# Reading a Nanobody Interface, One Substitution at a Time

The target is a STAS domain-containing protein from Paracoccaceae, and the sequence shown may be only one domain of it. The surface the binder covers is mixed. A β-strand offers its backbone and a run of small or greasy side chains, a short loop continues from it, and a helix lies alongside. Basic side chains stand at the edges and acidic ones are scattered between them, so both shape and charge matter here.

The binder is a nanobody, a single antibody domain that usually grips its target with three loops, CDR1, CDR2 and CDR3. Each mutant below starts from the best design so far, called the current lead. Structures and binding verdicts alike are computed, not measured, and whether any of these proteins truly binds is unknown.

Target sequence: MPLSCWNERGTGELPSDHLFHGGRMTTLALAPRLDLMHAEHACTEIRACAGQDLVLDAGRVTHLGALGLQILLAAARSWRDAGLALTISPRSTAFDDALVLFGLPLAALQSEGVA

Starting nanobody, the first lead: EVQLLESGGGLVQAGDSLRLSCAASGRTDSLYVAGWFRQAPGKEREFVAAINLLDGNTYYADSVKGRFTISRDNAKNTVYLQMNSLKPEDTAIYYCAASPVKYEGGGFRPSDMKYWGQGTQVTVSS

Structure prediction before any mutation:
Amino acid sequence: MPLSCWNERGTGELPSDHLFHGGRMTTLALAPRLDLMHAEHACTEIRACAGQDLVLDAGRVTHLGALGLQILLAAARSWRDAGLALTISPRSTAFDDALVLFGLPLAALQSEGVA
Amino acid sequence: EVQLLESGGGLVQAGDSLRLSCAASGRTDSLYVAGWFRQAPGKEREFVAAINLLDGNTYYADSVKGRFTISRDNAKNTVYLQMNSLKPEDTAIYYCAASPVKYEGGGFRPSDMKYWGQGTQVTVSS
């Protein structure tokens, strides 16, 4: 089933008036489990950081399944469309193992932004 | 989705100590920072102390350095503020705050915090 959070008005089109915290880098901690029960909360938290460069701290992630990956892929697409940087660092072993399992390169989940 | 409950405030005399507690409940497993702000009558809410919940680094306002210590007990989802050598100017409502987001390159602002407790009064008489 598609995730309703990313399909609700917030698909890459979040308001720009949240934008800058005076040039500060924003880091959001991902929850340890990114499964069905936690995926929509994670989506909501990521969307709330839209309009700025963002670092996702995945160091505490213990479980990353298909739903969590869908959220991260959608986030990367949204940041890329906005020309903003999205970086996932640090990452847990469980996070990296999930990427290998699903055959995804880390770059698919990130955005370099425009210089 | 995160509830913060402060305790430990009260009336003390200058030079005394107090320890504030902040118990967190709900979806606490993604919290990145937790800390304390205070607001004296007629003044803006100001930063007191914070702790990064991942790496344990602590941060203090200049006015409390050396007197206040922030600490945490992860098993209890609780953050503490040990306040020593209290002064009348420490009189304020003390608020616990927490956020899943950290901002690098600046201080801690009230607008940076997502969750807030209701506050606990600390009064220091001369």
């Amino acid at each position: 089933m598609p995730l309703s959070c990313w399909n609700e008005r917030g698909t890459g089109e979040l308001p720009s008036d949240h934008l800058f915290h005076g040039g500060r880098m924003t880091t959001l901690a991902l929850a340890p489990r990114l499964d069905l029960m936690h995926a929509e909360h994670a989506c909501t938290e990521i969307r709330a950081c839209a309009g700025q460069d963002l670092v996702l701290d995945a160091g505490r992630v213990t479980h990353l399944g298909a739903l969590g990956l869908q959220i991260l892929l959608a986030a990367a697409r949204s940041w890329r469309d906005a020309g903003l940087a999205l970086t996932i660092s640090p990452r847990s072993t469980a996070f990296d193992d999930a990427l290998v399992l699903f055959g995804l390169p880390l770059a698919a989940l990130q955005s370099e932004g425009v210089a | 989705e995160v509830q913060l409950l402060e305790s430990g405030g009260g009336l003390v005399q200058a030079g005394d100590s107090l320890r504030l507690s902040c118990a967190a409940s709900g979806r606490t497993d993604s919290l990145y920072v937790a800390g304390w702000f205070r607001q004296a009558p007629g003044k803006e809410r100001e930063f007191v102390a914070a702790i990064n919940l991942l790496d344990g680094n602590t941060y203090y306002a200049d006015s409390v350095k050396g007197r206040f210590t922030i600490s945490r007990d992860n098993a209890k989802n609780t953050v503490y503020l040990q306040m020593n050598s209290l002064k009348p100017e420490d009189t304020a409502i003390y608020y616990c705050a927490a956020s899943p987001v950290k901002y690098e390159g600046g201080g801690f602002r009230p607008s940076d915090m997502k969750y807030w407790g209701q506050g606990t009064q600390v009064t220091v008489s001369s």

Residues are numbered sequentially along each chain, not by an antibody scheme. On the target, the strand residues to watch are Arg24 to Ala29, with Asp57 nearby on another strand. Leu30 to Pro32 and Arg60 lie in loops, and His41, Glu45 and Cys49 lie on the helix.

## 1. D29K

The binder's Asp29 sits in CDR1, and this substitution swaps its acidic side chain for a longer, basic one. Predicted binding of the target after D29K deteriorates, so the starting design remains the current lead.

The model settles on no reliable pose for either the lead or the mutant, so there are no contacts to compare. A tentative inference is that a positive charge suits a surface bearing Arg24 and Arg60 less well than a negative one.

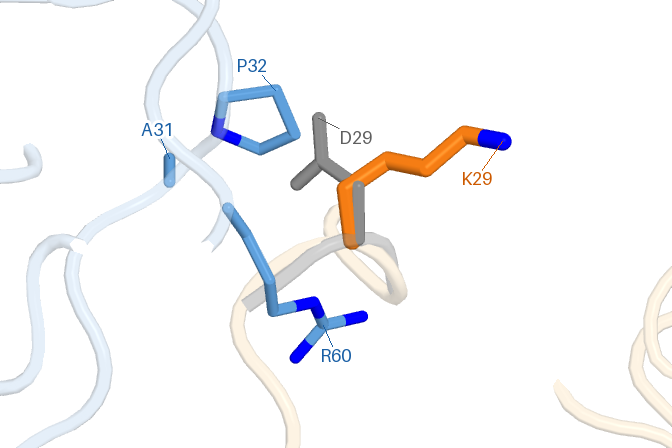
D29K in close-up, with the old side chain in gray, the new one in orange and the target's Ala31, Pro32 and Arg60 in blue. Each close-up shows one of several predicted models, with close polar atoms joined by dashes; a bond that most other predictions lack is treated as absent in the text.

## 2. V101R

Val101 lies in CDR3, the longest of the binder's loops. Here a compact, greasy side chain becomes a long, charged one. When V101R is applied, contact with the target is predicted to weaken, and the lead stays as it is.

Again neither protein has a trustworthy pose, so the contacts cannot explain the result. General chemistry offers only a possibility: arginine carries a charge that is costly to bury against greasy neighbors, where valine is at home.

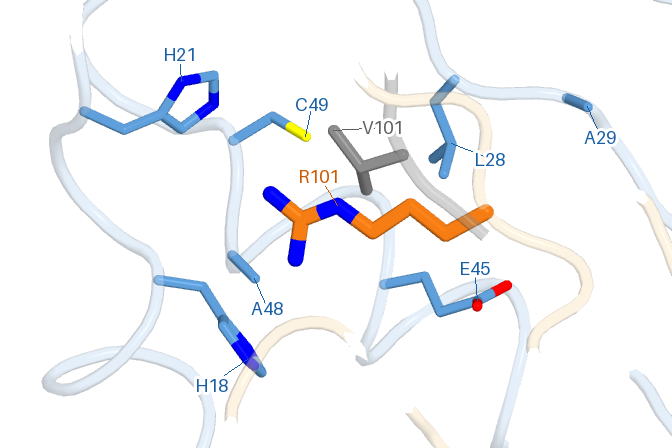
V101R in close-up, beside target residues including Leu28, Ala29, Glu45 and Cys49.

## 3. D29N + E104R

This mutant joins two substitutions. D29N, in CDR1, keeps the side chain's size but removes its charge. E104R, in CDR3, turns an acid into a base. Summary line: D29N + E104R and predicted binding to the target. Direction: downward. Neither is carried forward.

With no dependable pose before or after, there is no contact to blame. Both changes strip negative charge from the binder, which may suit the target's arginines poorly, but the pair cannot show which one matters.

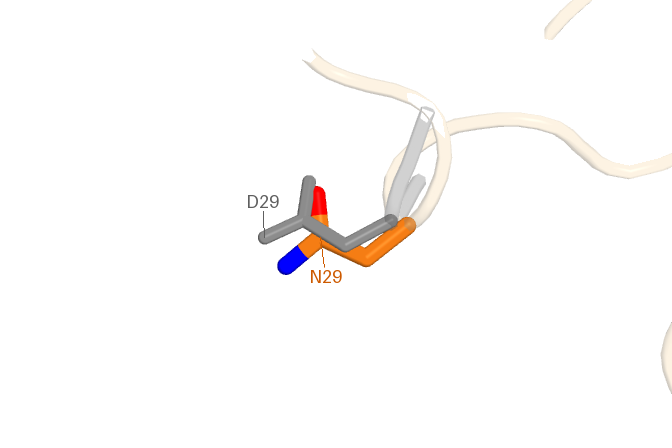
D29N in close-up, with the old binder laid onto the new pose and no target residue close enough to be drawn.

## 4. E104D

Glu104 now becomes aspartate, which keeps the acid but shortens the side chain by one carbon. In silico, E104D should raise affinity for the target, and it becomes the current lead.

The model now finds a pose it can support. The binder's Asp104 shares a backbone-to-backbone hydrogen bond with the target's Met25 and rests against that residue. Glutamate could in principle make the same backbone bond, so the inference falls on size: the shorter acid may simply fit more easily beside the strand.

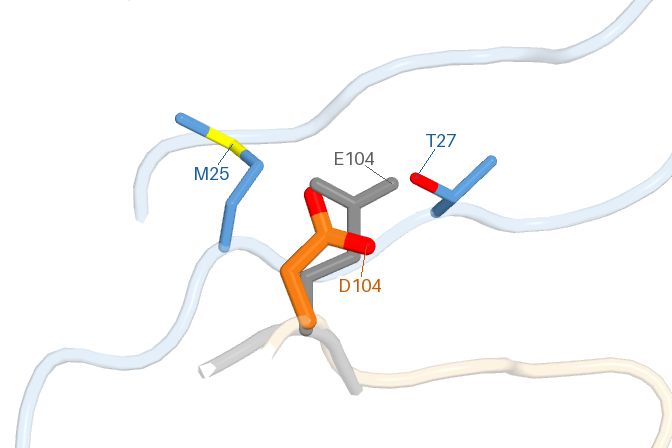
E104D in close-up, beside the target's Met25 and Thr27.

## 5. R27Y

Arg27 is in CDR1, where it lies against the target's His41 on the helix. The substitution puts a bulky aromatic ring in its place. In terms of predicted binding, R27Y is a large step backward from the current lead, which stands.

The reliable pose disappears, and the contact with His41 goes with it. Tyrosine is large enough to cover a neighbor, so bulk alone does not seem to be what this position needs. Arginine's long, flexible, charged chain may be the better match.

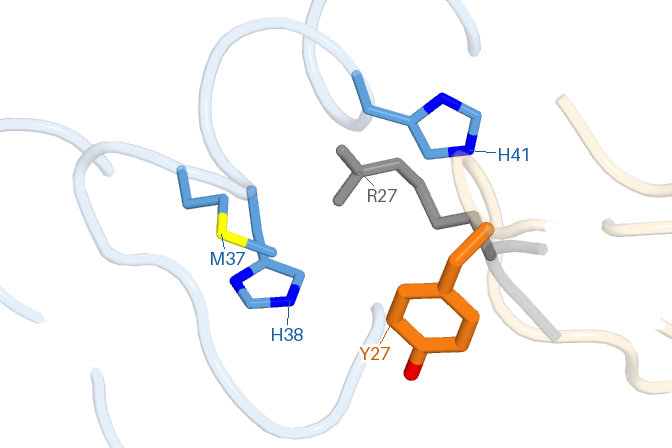
R27Y laid onto the earlier design's pose, beside the target's Met37, His38 and His41.

## 6. S30D + G107S

S30D adds an acid to CDR1, and G107S adds a small polar side chain to CDR3. Binding-wise, the S30D + G107S mutant is predicted to be severely impaired, and it is set aside.

In the lead, both residues work through their backbones: Ser30 hydrogen-bonds to the target's Arg60, and Gly107 to its Arg24. The mutant has no reliable pose in which to find either bond. An acid near Arg60 might look attractive on charge alone, so the contacts do not account for the size of the fall. Glycine's unusual flexibility may matter at 107, but the two changes were made together and neither can be singled out.

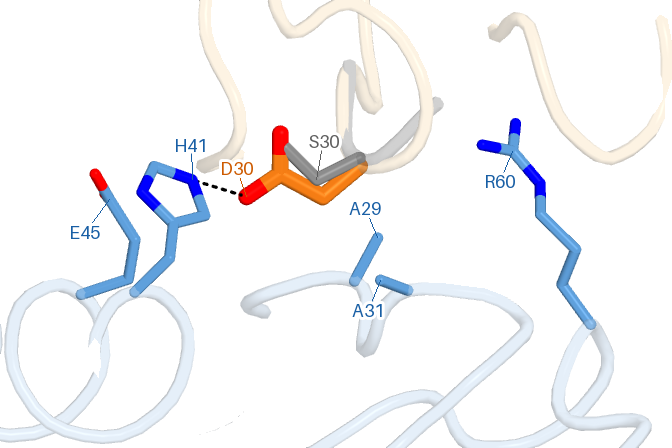
S30D in close-up, beside target residues including Ala31, Glu45 and Arg60.

## 7. D112N

Asp112, late in CDR3, forms a salt bridge with the target's Arg24. Asparagine has nearly the same size and shape but no charge. Predicted binding of the target after D112N deteriorates sharply, so the lead keeps its aspartate.

The dependable pose is lost along with the salt bridge. Because so little else about the side chain changes, the likely inference is that the negative charge opposite Arg24 is what counts.

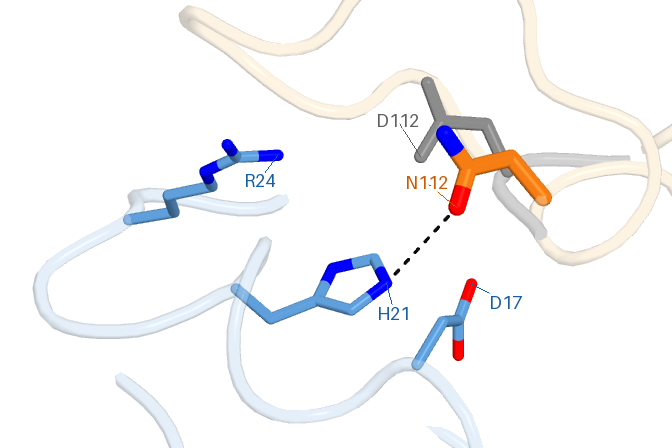
D112N in close-up, beside the target's Asp17, His21 and Arg24.

## 8. G105R

Gly105 sits in CDR3 with only marginal contact with the target's Arg24. The substitution gives it a long, basic side chain. When G105R is applied, contact with the target should persist at about the same predicted strength, and the mutant does not replace the current lead.

The contacts shift rather than simply grow. Arg105 lies against Arg24, the binder's Ser30 touches Ala29, and Asp104 reaches Arg24 while its side chain hydrogen-bonds to the backbone of Met25. In exchange, Gly107 loses its backbone hydrogen bond to Arg24, and the binder's Arg109 no longer rests there. Gains and losses may roughly cancel, all the more since two arginines side by side repel each other.

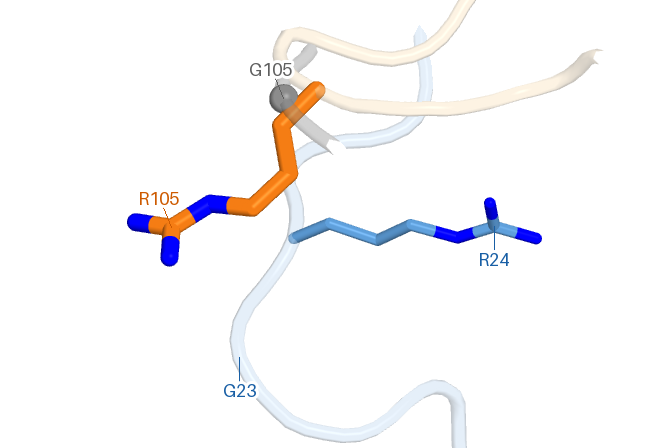
G105R in close-up, beside the target's Gly23 and Arg24.

## 9. Y32S + P100V

Y32S trims a large aromatic ring in CDR1 to a small polar group, while P100V replaces a rigid proline in CDR3 with valine. Summary line: Y32S + P100V and predicted binding to the target. Direction: steeply downward. The lead is unchanged.

In that lead, Tyr32 covers Thr27, Leu28, Ala29 and Asp57 of the target and hydrogen-bonds to Asp57. Pro100 sits against Leu28 and Glu45, and its backbone pairs with that of Ala29. No reliable pose survives in the mutant. Valine is greasy too, so proline's rigidity may be what is missed at 100, but this pair cannot say whether one change or both cause the fall.

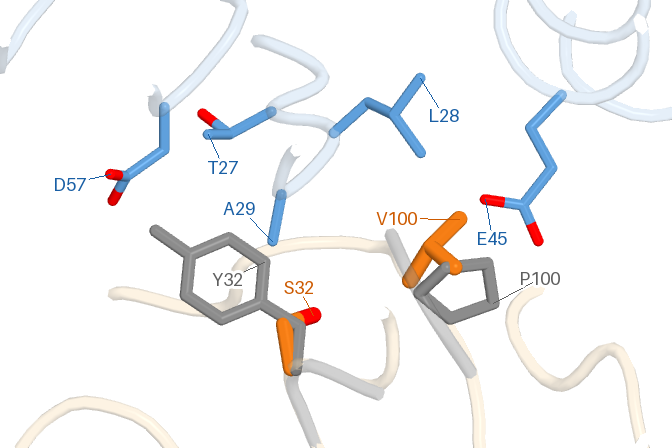
Y32S + P100V laid onto the earlier design's pose, beside the target's Thr27, Leu28, Ala29, Glu45 and Asp57.

## 10. V101D

Val101 can now be seen resting against the target's Leu28, one greasy side chain on another. The substitution makes it a short acid. In silico, V101D should lower affinity for the target by a wide margin, and it is not kept.

The contact with Leu28 vanishes with the reliable pose. The natural inference is that a charged group, which prefers water, is a poor partner for leucine.

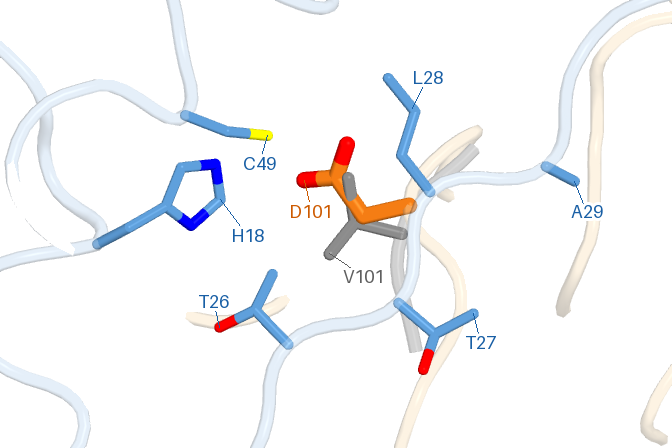
V101D laid onto the earlier design's pose, beside target residues including Thr27, Leu28, Ala29 and Cys49.

## 11. V101A

The same position now receives alanine, which stays greasy but is smaller than valine. In terms of predicted binding, V101A is a large step backward from the current lead, and valine remains.

Once more the model gives no dependable pose, and the contact with Leu28 is gone. No charge is introduced this time, so the likely shortfall is size: alanine offers less surface to set against the leucine.

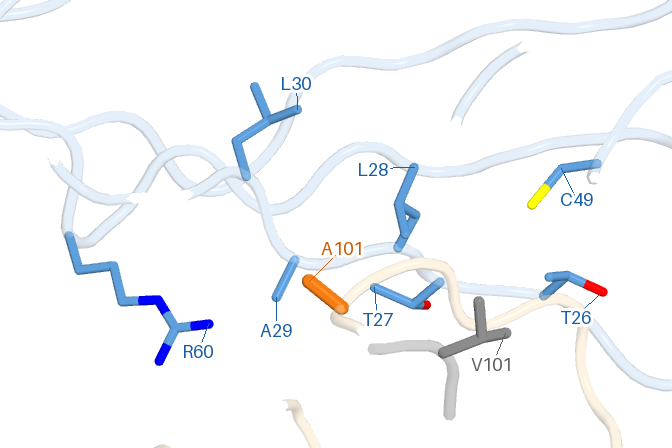
V101A laid onto the earlier design's pose, beside target residues including Leu28, Ala29, Leu30 and Cys49.

## 12. K102W + Y103H

Two neighbors in CDR3 change together. K102W exchanges a flexible basic chain for a broad aromatic one, and Y103H exchanges one ring for a smaller, more polar one. Binding-wise, the K102W + Y103H mutant is predicted to be improved, and it becomes the current lead.

Residue 102 pairs with the target's Thr27 backbone to backbone, both before and after. Tyr103 touches His21, Arg24 and Thr26; His103 gives up His21, keeps the other two and adds a hydrogen bond to Thr26. Elsewhere, the binder's Tyr32 loses its contact with Asp57. The new hydrogen bond may help, since histidine's polar ring suits threonine's hydroxyl, but the two substitutions are not tested apart.

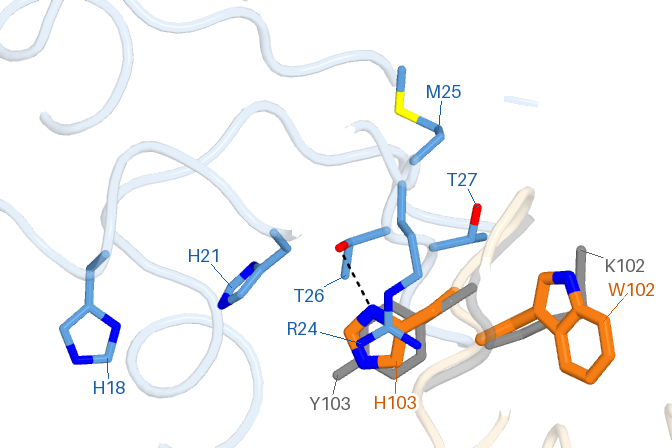
K102W + Y103H in close-up, beside target residues including His21, Arg24, Thr26 and Thr27.

## 13. R27S

Arg27 still lies against the target's His41. This substitution leaves only a short polar side chain. Predicted binding of the target after R27S deteriorates greatly, and the lead keeps arginine.

Ser27 holds no lasting contact with the target. The binder's Val101 gains a contact with Cys49, while Arg109 loses its hold on Arg24. Serine is probably too short to replace what arginine does. The bulky tyrosine fared badly here as well, which again points to arginine's combination of length, flexibility and charge.

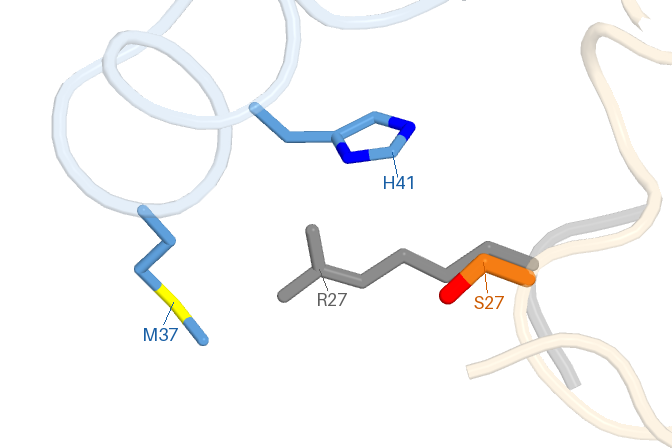
R27S in close-up, beside the target's Met37 and His41.

## 14. Y32A

Tyr32, in CDR1, lies against the target's Thr27 and Ala29. Alanine removes nearly the whole side chain. When Y32A is applied, contact with the target is predicted to strengthen by a large margin, and the mutant becomes the current lead.

The contact list alone would not suggest this. Ala32 only grazes Ala29, Gly107 loses its backbone hydrogen bond to Arg24, and Arg109 leaves Arg24 too. The one listed gain is in CDR2, where the binder's Leu54 now rests against Asp57. Perhaps removing the large ring relieves crowding and lets the loops settle better, but that is an inference the contacts do not prove.

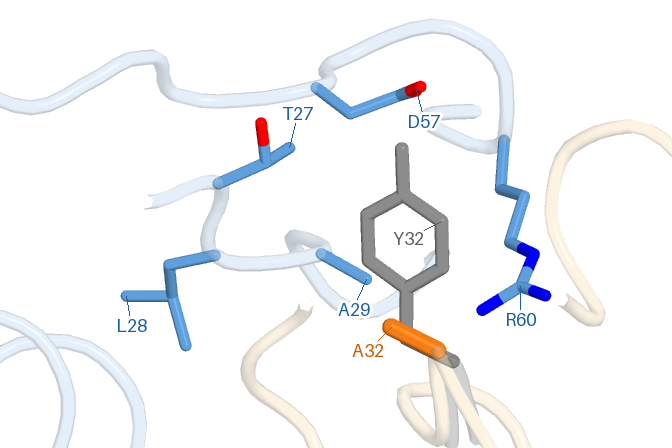
Y32A in close-up, beside the target's Thr27, Leu28, Ala29, Asp57 and Arg60.

## 15. L31I + Y115K

L31I, in CDR1, merely moves a branch within a greasy side chain. Y115K, at the end of CDR3, replaces an aromatic ring with a basic chain. Summary line: L31I + Y115K and predicted binding to the target. Direction: downward. The current lead is retained.

Residue 31 keeps its backbone hydrogen bond to the target's Arg60. Tyr115 has only a marginal contact with Glu45, and Lys115 has no lasting one. Meanwhile the neighboring Lys114 loses its salt bridge with Glu45. Two adjacent lysines repel each other, which may disturb that bridge, although the paired design leaves the cause open.

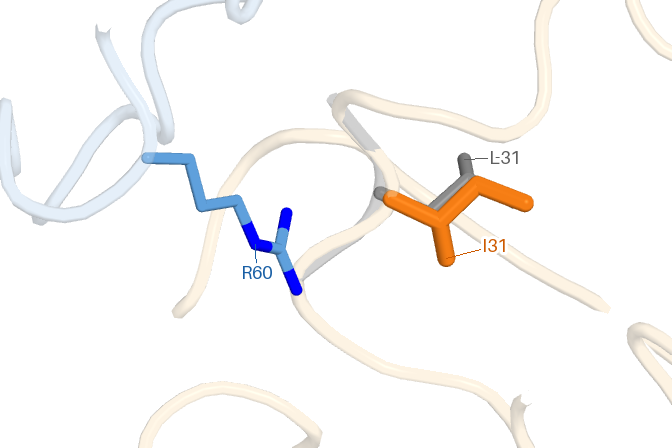
L31I in close-up, beside the target's Arg60.

## The best design and what this target wants

The best design carries E104D, K102W, Y103H and Y32A, and its predicted binding is far better than that of the starting nanobody.

Final sequence: EVQLLESGGGLVQAGDSLRLSCAASGRTDSLAVAGWFRQAPGKEREFVAAINLLDGNTYYADSVKGRFTISRDNAKNTVYLQMNSLKPEDTAIYYCAASPVWHDGGGFRPSDMKYWGQGTQVTVSS

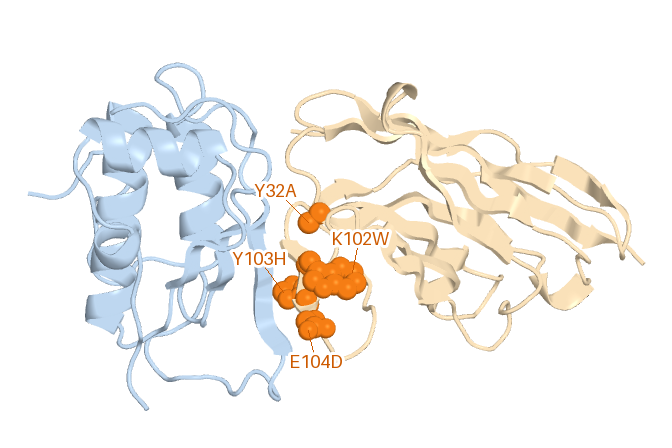
The whole final complex, with the target in pale blue, the binder in pale orange and the side chains that differ from the start as orange spheres.

The predictions favor a binder that lays CDR3 along the target's strand. Backbone pairing by Pro100, Trp102 and Asp104 with Ala29, Thr27 and Met25 forms the core, and side chains then tune the fit.

Position 101 wants a greasy side chain of valine's size: alanine, aspartate and arginine are all predicted to be worse. Position 112 wants a negative charge facing Arg24, since neutral asparagine costs a great deal. Position 27 favors arginine against His41, with both a bulky ring and a short polar group faring far worse. At 104 a short acid is preferred to a longer one. At 32 alanine is favored over tyrosine, so a larger contact is not always a better one.

Other lessons are less certain. Tryptophan at 102 and histidine at 103 are favored only as a pair. Proline at 100 looks worth keeping, but valine was tried there only alongside Y32S. Lysine at 29 is disfavored, while asparagine there was tested only with E104R. Lys114 bridges Glu45 in the final model, so a second lysine beside it seems unwise. Position 105 appears tolerant, with arginine neither helping nor hurting.

In short, the predictions favor keeping acids opposite Arg24, greasy bulk against Leu28 and an undisturbed backbone along the strand, and they advise against placing charge where the target is greasy or crowding the CDR1 edge.